Nanobody replacements at the interface with an EthD domain-containing protein

A helix-borne tyrosine, touched by much of the starting nanobody's CDR2, marks this site on an EthD domain-containing protein from Mycosphaerellales. Every structure here, and every gain, loss or lack of effect, is a computed estimate rather than a measurement.

Target sequence: MVYQFMVFAPRKAGITHEYFKQRYERHMQMIEGLCKGAEPLSHTRFYPIHDSNTDKPVLLAGEPGENDYSTIVLMEFQDEAAFQRFYQSLLTEEANDKILADEAGFWERKGMKAFAVESCKTWGS

Starting nanobody (VHH): QVQLQESGGGLVQAGGSLRLSCAAAGRTSDTYNYGWFRQAPGKEREFVGTMAGLWGFTYYADSVKGRFIISRDNAKNTVYLQMNSLKPEDTAVYYCAAGRGEVDTPSSYAYWGQGTQVTVSS

The two are predicted to dock like this:
């Protein structure tokens, strides 16, 4: 079975959700170039729909949080070793510095959480 | 330019727990990997686990997975190694290290602490 994990990322204070989304999509172009040869099977960004007047997530249920996430990312790898090769490809001094400098412009790192997950389905393929 | 000091070592019975601390001072950075290594008498230093730079993901040697947990208190510039379900073979001097690059490779770590002794009695 594939190795999957999710990252929950809030945006940096003082930016809009649309700006965050645009920056993250550009960020992924940089990541793709830096991890060449060690790419995940997939890297999917889920951006919660935001209210255009308040710039807050449109909650279908639940209470608003203090640091709502601006994206939820699902990553998939062949196995845990493939994930480790991907992460290590980004830990070189050059790659690490470039990634952190770019992230500082759109992402609130202190609020990030990541979990390895198991997926189970009731319906679908 | 980074100084590392381990503490929290001691004598504990098999099955017990112990938490090591690694206090970092100087020009510390969120970009460093903060690794734990150990060296038993007559053996080579071996990788225990690390909290990697960039995003802070943790990696562990197979021999300690599920028993050891690395965490960090950024306000205190301190990295912890929580050791649970300790076994006699965990007896070693434990070293904290900081560096960039590959997480399980000692030569990737430029800065090392002095070590703290952990002894697990049967």
């Amino acid at each position: 079975m594939v190795y999957q994990f999710m990252v929950f990322a809030p945006r940096k204070a003082g930016i809009t959700h649309e700006y965050f989304k645009q920056r993250y999509e550009r960020h992924m172009q940089m990541i793709e170039g830096l991890c060449k040869g060690a790419e995940p099977l997939s890297h999917t960004r889920f951006y919660p729909i935001h209210d255009s007047n308040t710039d807050k997530p449109v909650l279908l249920a639940g209470e608003p949080g203090e640091n709502d996430y601006s994206t939820i990312v699902l990553m998939e790898f062949q196995d845990e070793a493939a994930f480790q090769r991907f992460y290590q490809s980004l830990l070189t001094e050059e790659a690490n510095d470039k990634i952190l400098a770019d992230e500082a412009g759109f992402w609130e790192r202190k609020g990030m959480k990541a979990f390895a997950v198991e997926s189970c389905k009731t319906w679908g393929s | 330019q980074v100084q590392l000091q381990e503490s929290g070592g001691g004598l504990v019975q098999a099955g017990g727990s112990l938490r090591l601390s690694c206090a970092a001072a100087g020009r510390t950075s969120d970009t460093y990997n903060y690794g734990w290594f150990r060296q038993a008498p007559g053996k080579e230093r071996e990788f225990v686990g690390t909290m990697a730079g960039l995003w802070g993901f943790t990696y562990y040697a197979d021999s300690v997975k599920g028993r050891f947990i690395i965490s960090r208190d950024n306000a205190k510039n301190t990295v912890y190694l929580q050791m649970n379900s300790l076994k006699p073979e965990d007896t070693a001097v434990y070293y904290c290290a900081a560096g960039r690059g590959e997480v399980d490779t000692p030569s990737s770590y430029a800065y090392w602490g002095q070590g703290t002794q952990v002894t697990v009695s049967s």

Residues are numbered sequentially along each chain, not by an antibody scheme, and the tyrosine is target Y87. Each variant is compared with its parent, the best design up to that point.

W55H, in the binder's CDR2, scores below the parent. The tryptophan lies against target F86, Y87 and L90 and hydrogen-bonds to target E103. Histidine may be too small to do both, though the variant yields no reliable pose in which to check this.

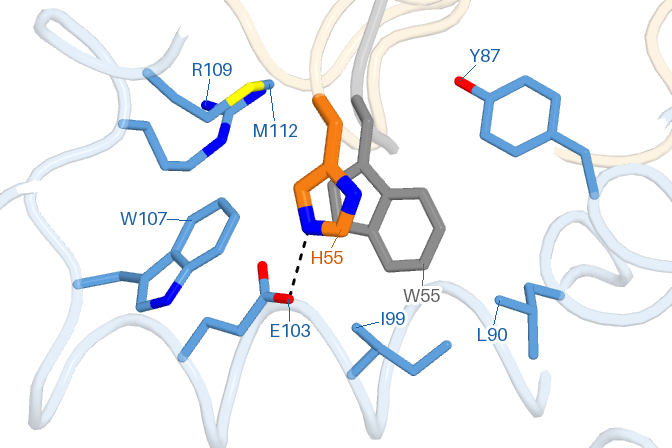
W55H near target Y87, L90 and E103, with the old side chain gray, the new one orange and target residues blue. Here and below, any dashes link polar atoms that lie close in one sampled model; some don't hold up in repeat predictions, and the text doesn't count them.

With D30G in CDR1, predicted binding is reduced. The aspartate forms a salt bridge with target R109, which glycine cannot supply. Lost charge pairing or a looser loop could be responsible, but the model cannot place this variant with confidence.

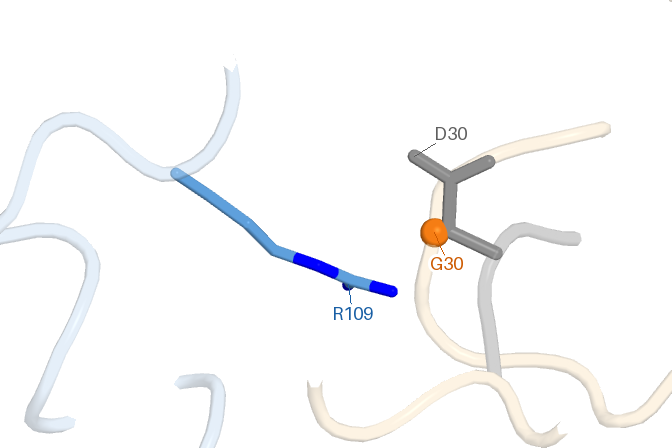
D30G beside target R109.

Y59L in CDR2 is predicted to stabilize the complex and is carried forward. Leucine touches target Q84 and Y87, just as tyrosine does. Nearby, binder A52 gains contact with target L91 and several backbone hydrogen bonds rearrange, so the smaller side chain may let the loop settle more comfortably.

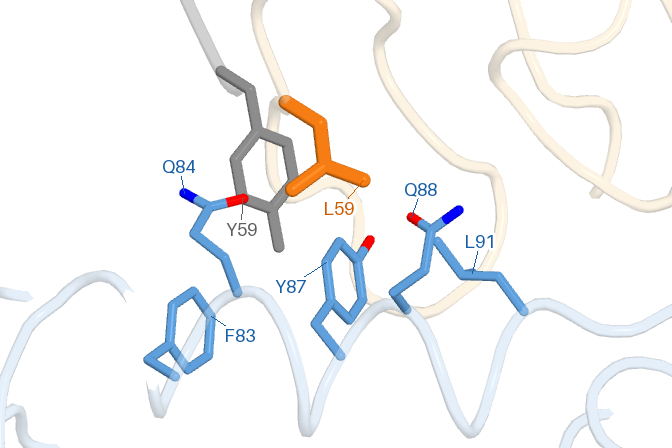
Y59L with target F83, Q84 and Y87.

L54D in CDR2 ranks far lower. The leucine sits among target Y87, L90, L91, I99 and L100. Aspartate instead hydrogen-bonds to target Y87 and pairs with target R109, and the pose shifts. A new salt bridge apparently cannot repay the loss of so much hydrophobic contact.

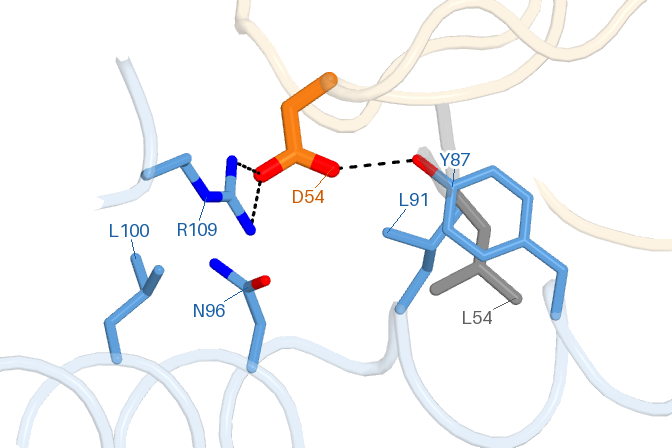
L54D near target Y87, L100 and R109, with the old binder laid onto the new pose.

F57V, also in CDR2, makes the design less likely to bind, by the model. The phenylalanine spans target F83 and Y87 on the helix and F5 and A114 on the strands. Valine keeps only the helix contacts and loses the backbone hydrogen bond to target Y87, suggesting that reach matters here.

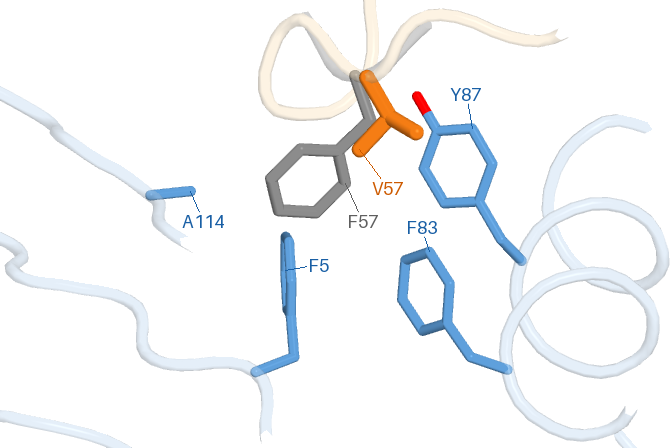
F57V among target F5, F83, Y87 and A114.

T31A in CDR1 scores above the parent and is kept. Threonine's contact with target L100 gives way to a backbone hydrogen bond with target N96, while binder R100 engages target E93 and D97. The benefit may come from how the loops sit, more than from the alanine side chain itself.

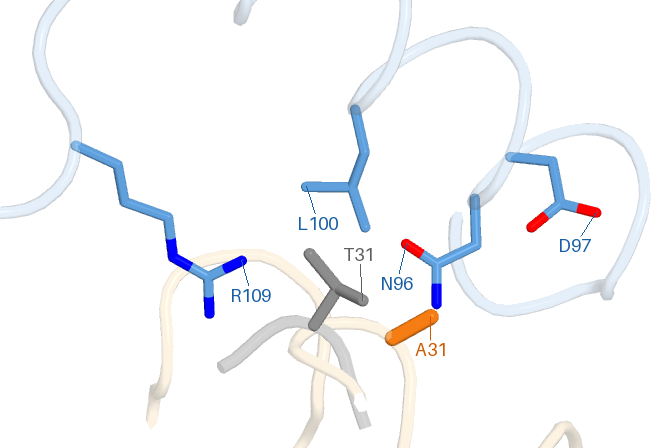
T31A with target N96, D97 and L100.

R100S in CDR3 is predicted to destabilize the complex greatly. The arginine rests against target E93, hydrogen-bonds to its backbone and forms a salt bridge with target D97. Serine only grazes target L91, and leaving the acidic patch without a partner probably explains the drop.

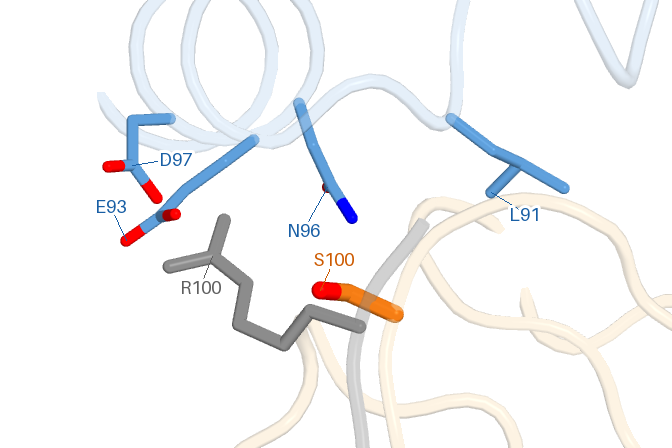
R100S near target L91, E93 and D97.

F57G in CDR2 scores far below the parent. The backbone hydrogen bond to target Y87 survives, but the ring's contacts with target F5, F83, Y87 and A114 all disappear. Taken with the valine result, this suggests that the hydrophobic pocket needs filling.

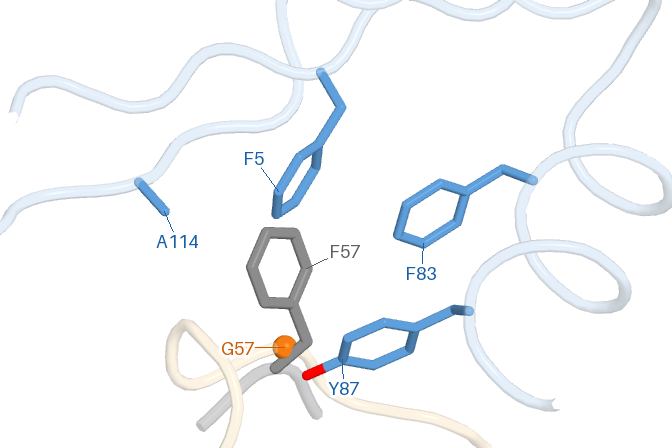
F57G among target F5, F83, Y87 and A114.

Predicted binding is reduced by W55F in CDR2. In this parent, tryptophan touches target Y87, L90, I99, E103 and W107, whereas phenylalanine meets only target Y87 and M112. It also lacks the indole NH needed to hydrogen-bond with target E103. As with histidine, a smaller aromatic ring seems insufficient.

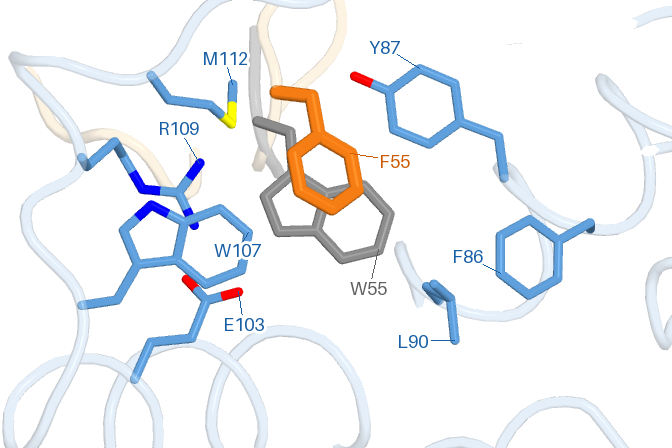
W55F with target Y87, E103, W107 and M112.

G101W in CDR3 ranks lower. Glycine's backbone hydrogen bond to target Q88 is exchanged for contacts with target T92, E93, N96 and D97, including a hydrogen bond to the last. However, binder R100 loses its hold on target E93, and binder A31 its bond to target N96. The bulky ring may displace better interactions than it adds.

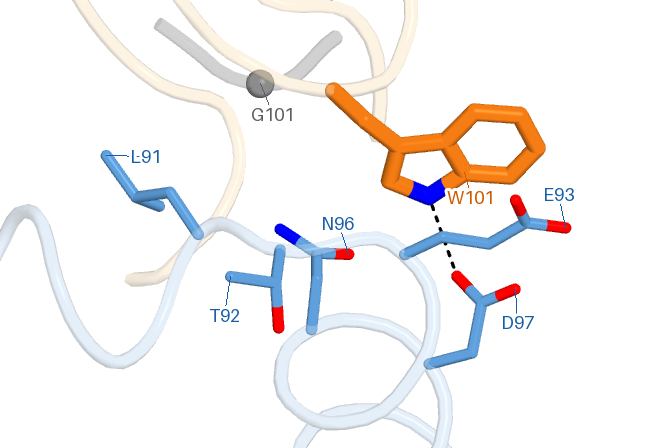
G101W beside target T92, E93, N96 and D97.

G101M, at the same position, leaves the design far less likely to bind, by the model. Methionine retains the backbone bond to target Q88 and touches target E93, while binder V103 loses its own bond to that glutamine. These modest changes do not explain so large a drop, although both replacements fit a loop that prefers glycine.

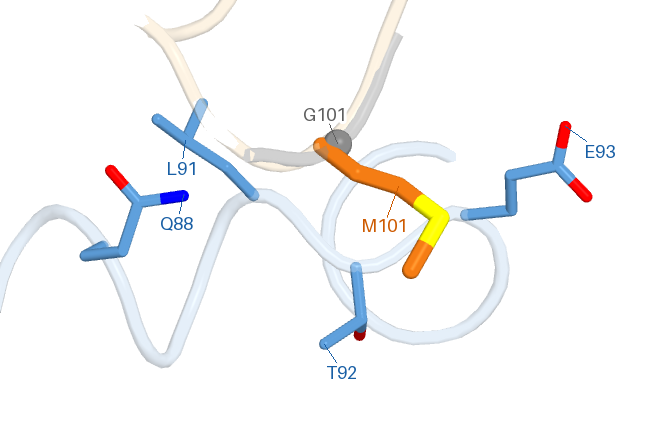
G101M beside target Q88 and E93.

With G56V in CDR2, predicted binding is sharply reduced. Neither residue does more than brush target Y87 and R109, so the direct contacts offer no explanation. Binder L54 and W55 lose packing against target L100 and E103, respectively, hinting that a branched side chain distorts a turn suited to glycine.

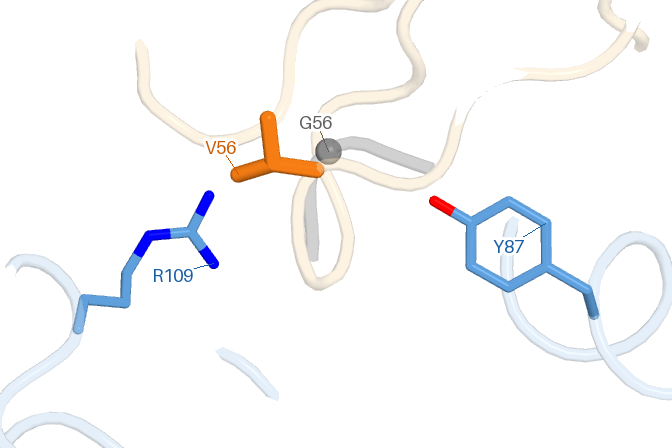
G56V near target Y87 and R109.

L54M in CDR2 ranks higher and becomes the parent. Methionine keeps leucine's contacts with target L90, I99 and L100, leaves target Y87 for N96, and makes backbone hydrogen bonds with target N96 and R109. Binder D30 also regains the salt bridge to target R109, absent in the previous parent. A flexible, unbranched chain may fit this patch better while preserving the hydrophobic character that aspartate lacks.

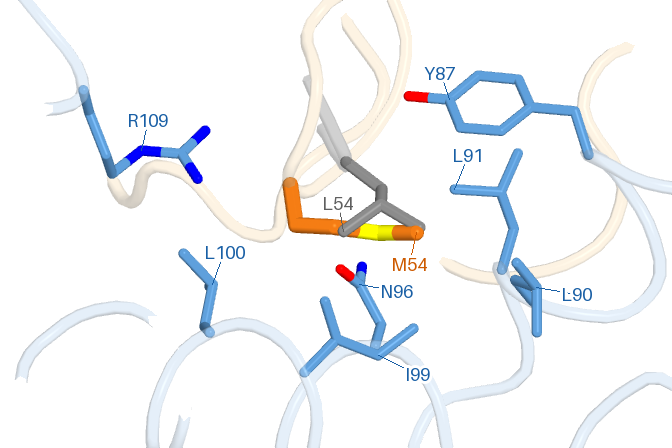
L54M among target L90, N96, I99 and L100.

R100Y in CDR3 scores far below the parent. Tyrosine lies along target T92, E93 and N96 and hydrogen-bonds to target D97, but arginine's salt bridge and its bond to the target E93 backbone are gone. Since small and large neutral residues both fare badly, positive charge is probably what counts.

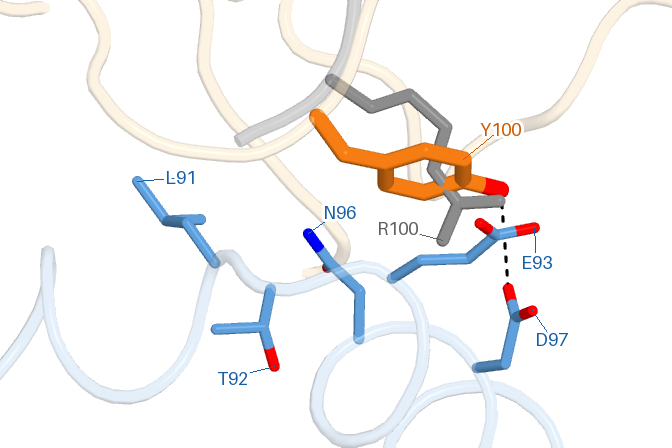
R100Y with target T92, E93, N96 and D97.

V103L in CDR3 leaves predicted binding essentially unchanged, and the parent is retained. Valine's backbone hydrogen bond to target Q88 is replaced by leucine's contacts with target Q88 and L91. Binder CDR1 and CDR2 also gain or lose contacts, and the exchanges appear to cancel.

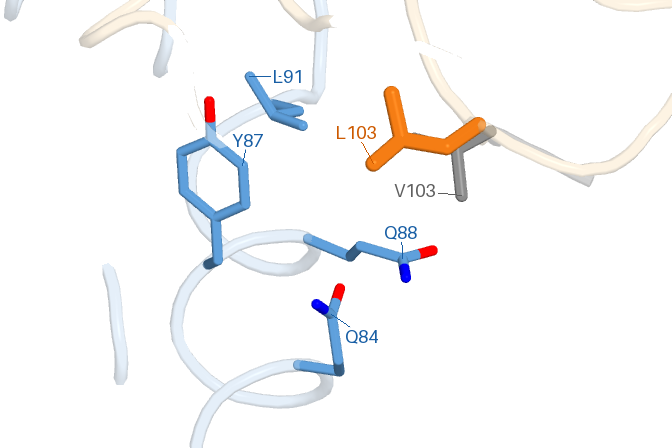
V103L near target Q88 and L91.

The best design overall carries T31A, L54M and Y59L. It ranks far higher than the start, and its interface is predicted with confidence.

Final sequence: QVQLQESGGGLVQAGGSLRLSCAAAGRTSDAYNYGWFRQAPGKEREFVGTMAGMWGFTLYADSVKGRFIISRDNAKNTVYLQMNSLKPEDTAVYYCAAGRGEVDTPSSYAYWGQGTQVTVSS

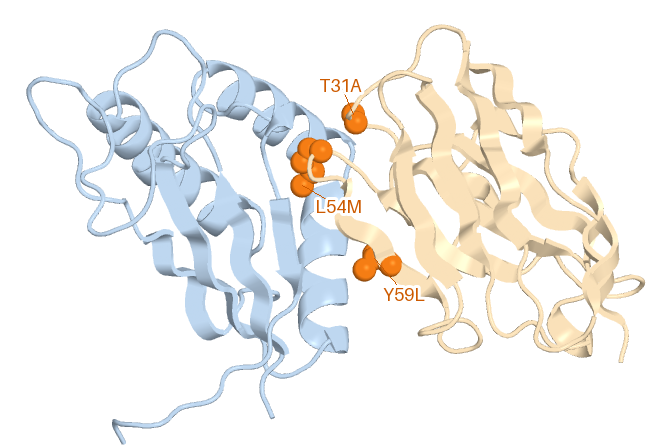
The whole final complex, with the target pale blue, the binder pale orange and the T31A, L54M and Y59L side chains as orange spheres.

The predictions favor a binder whose CDR2 surrounds target Y87 with backbone hydrogen bonds and fills the neighboring hydrophobic surface. Binder position 54 needs a nonpolar chain, with methionine preferred to leucine, against target L90, I99 and L100. Binder W55 combines a broad ring with a hydrogen bond to target E103, and binder F57 reaches target F5 and A114. Around this core, the model favors complementary charges, with binder R100 at target E93 and D97 and, less certainly, binder D30 at target R109.

At the edges, the predictions prefer alanine to threonine at binder position 31 and leucine to tyrosine at 59, and accept either valine or leucine at 103. They argue against shrinking the binder's core aromatics, putting an acid at 54, removing the charges at 30 and 100, or adding bulk at glycines 56 and 101, even where the new side chain makes additional contacts.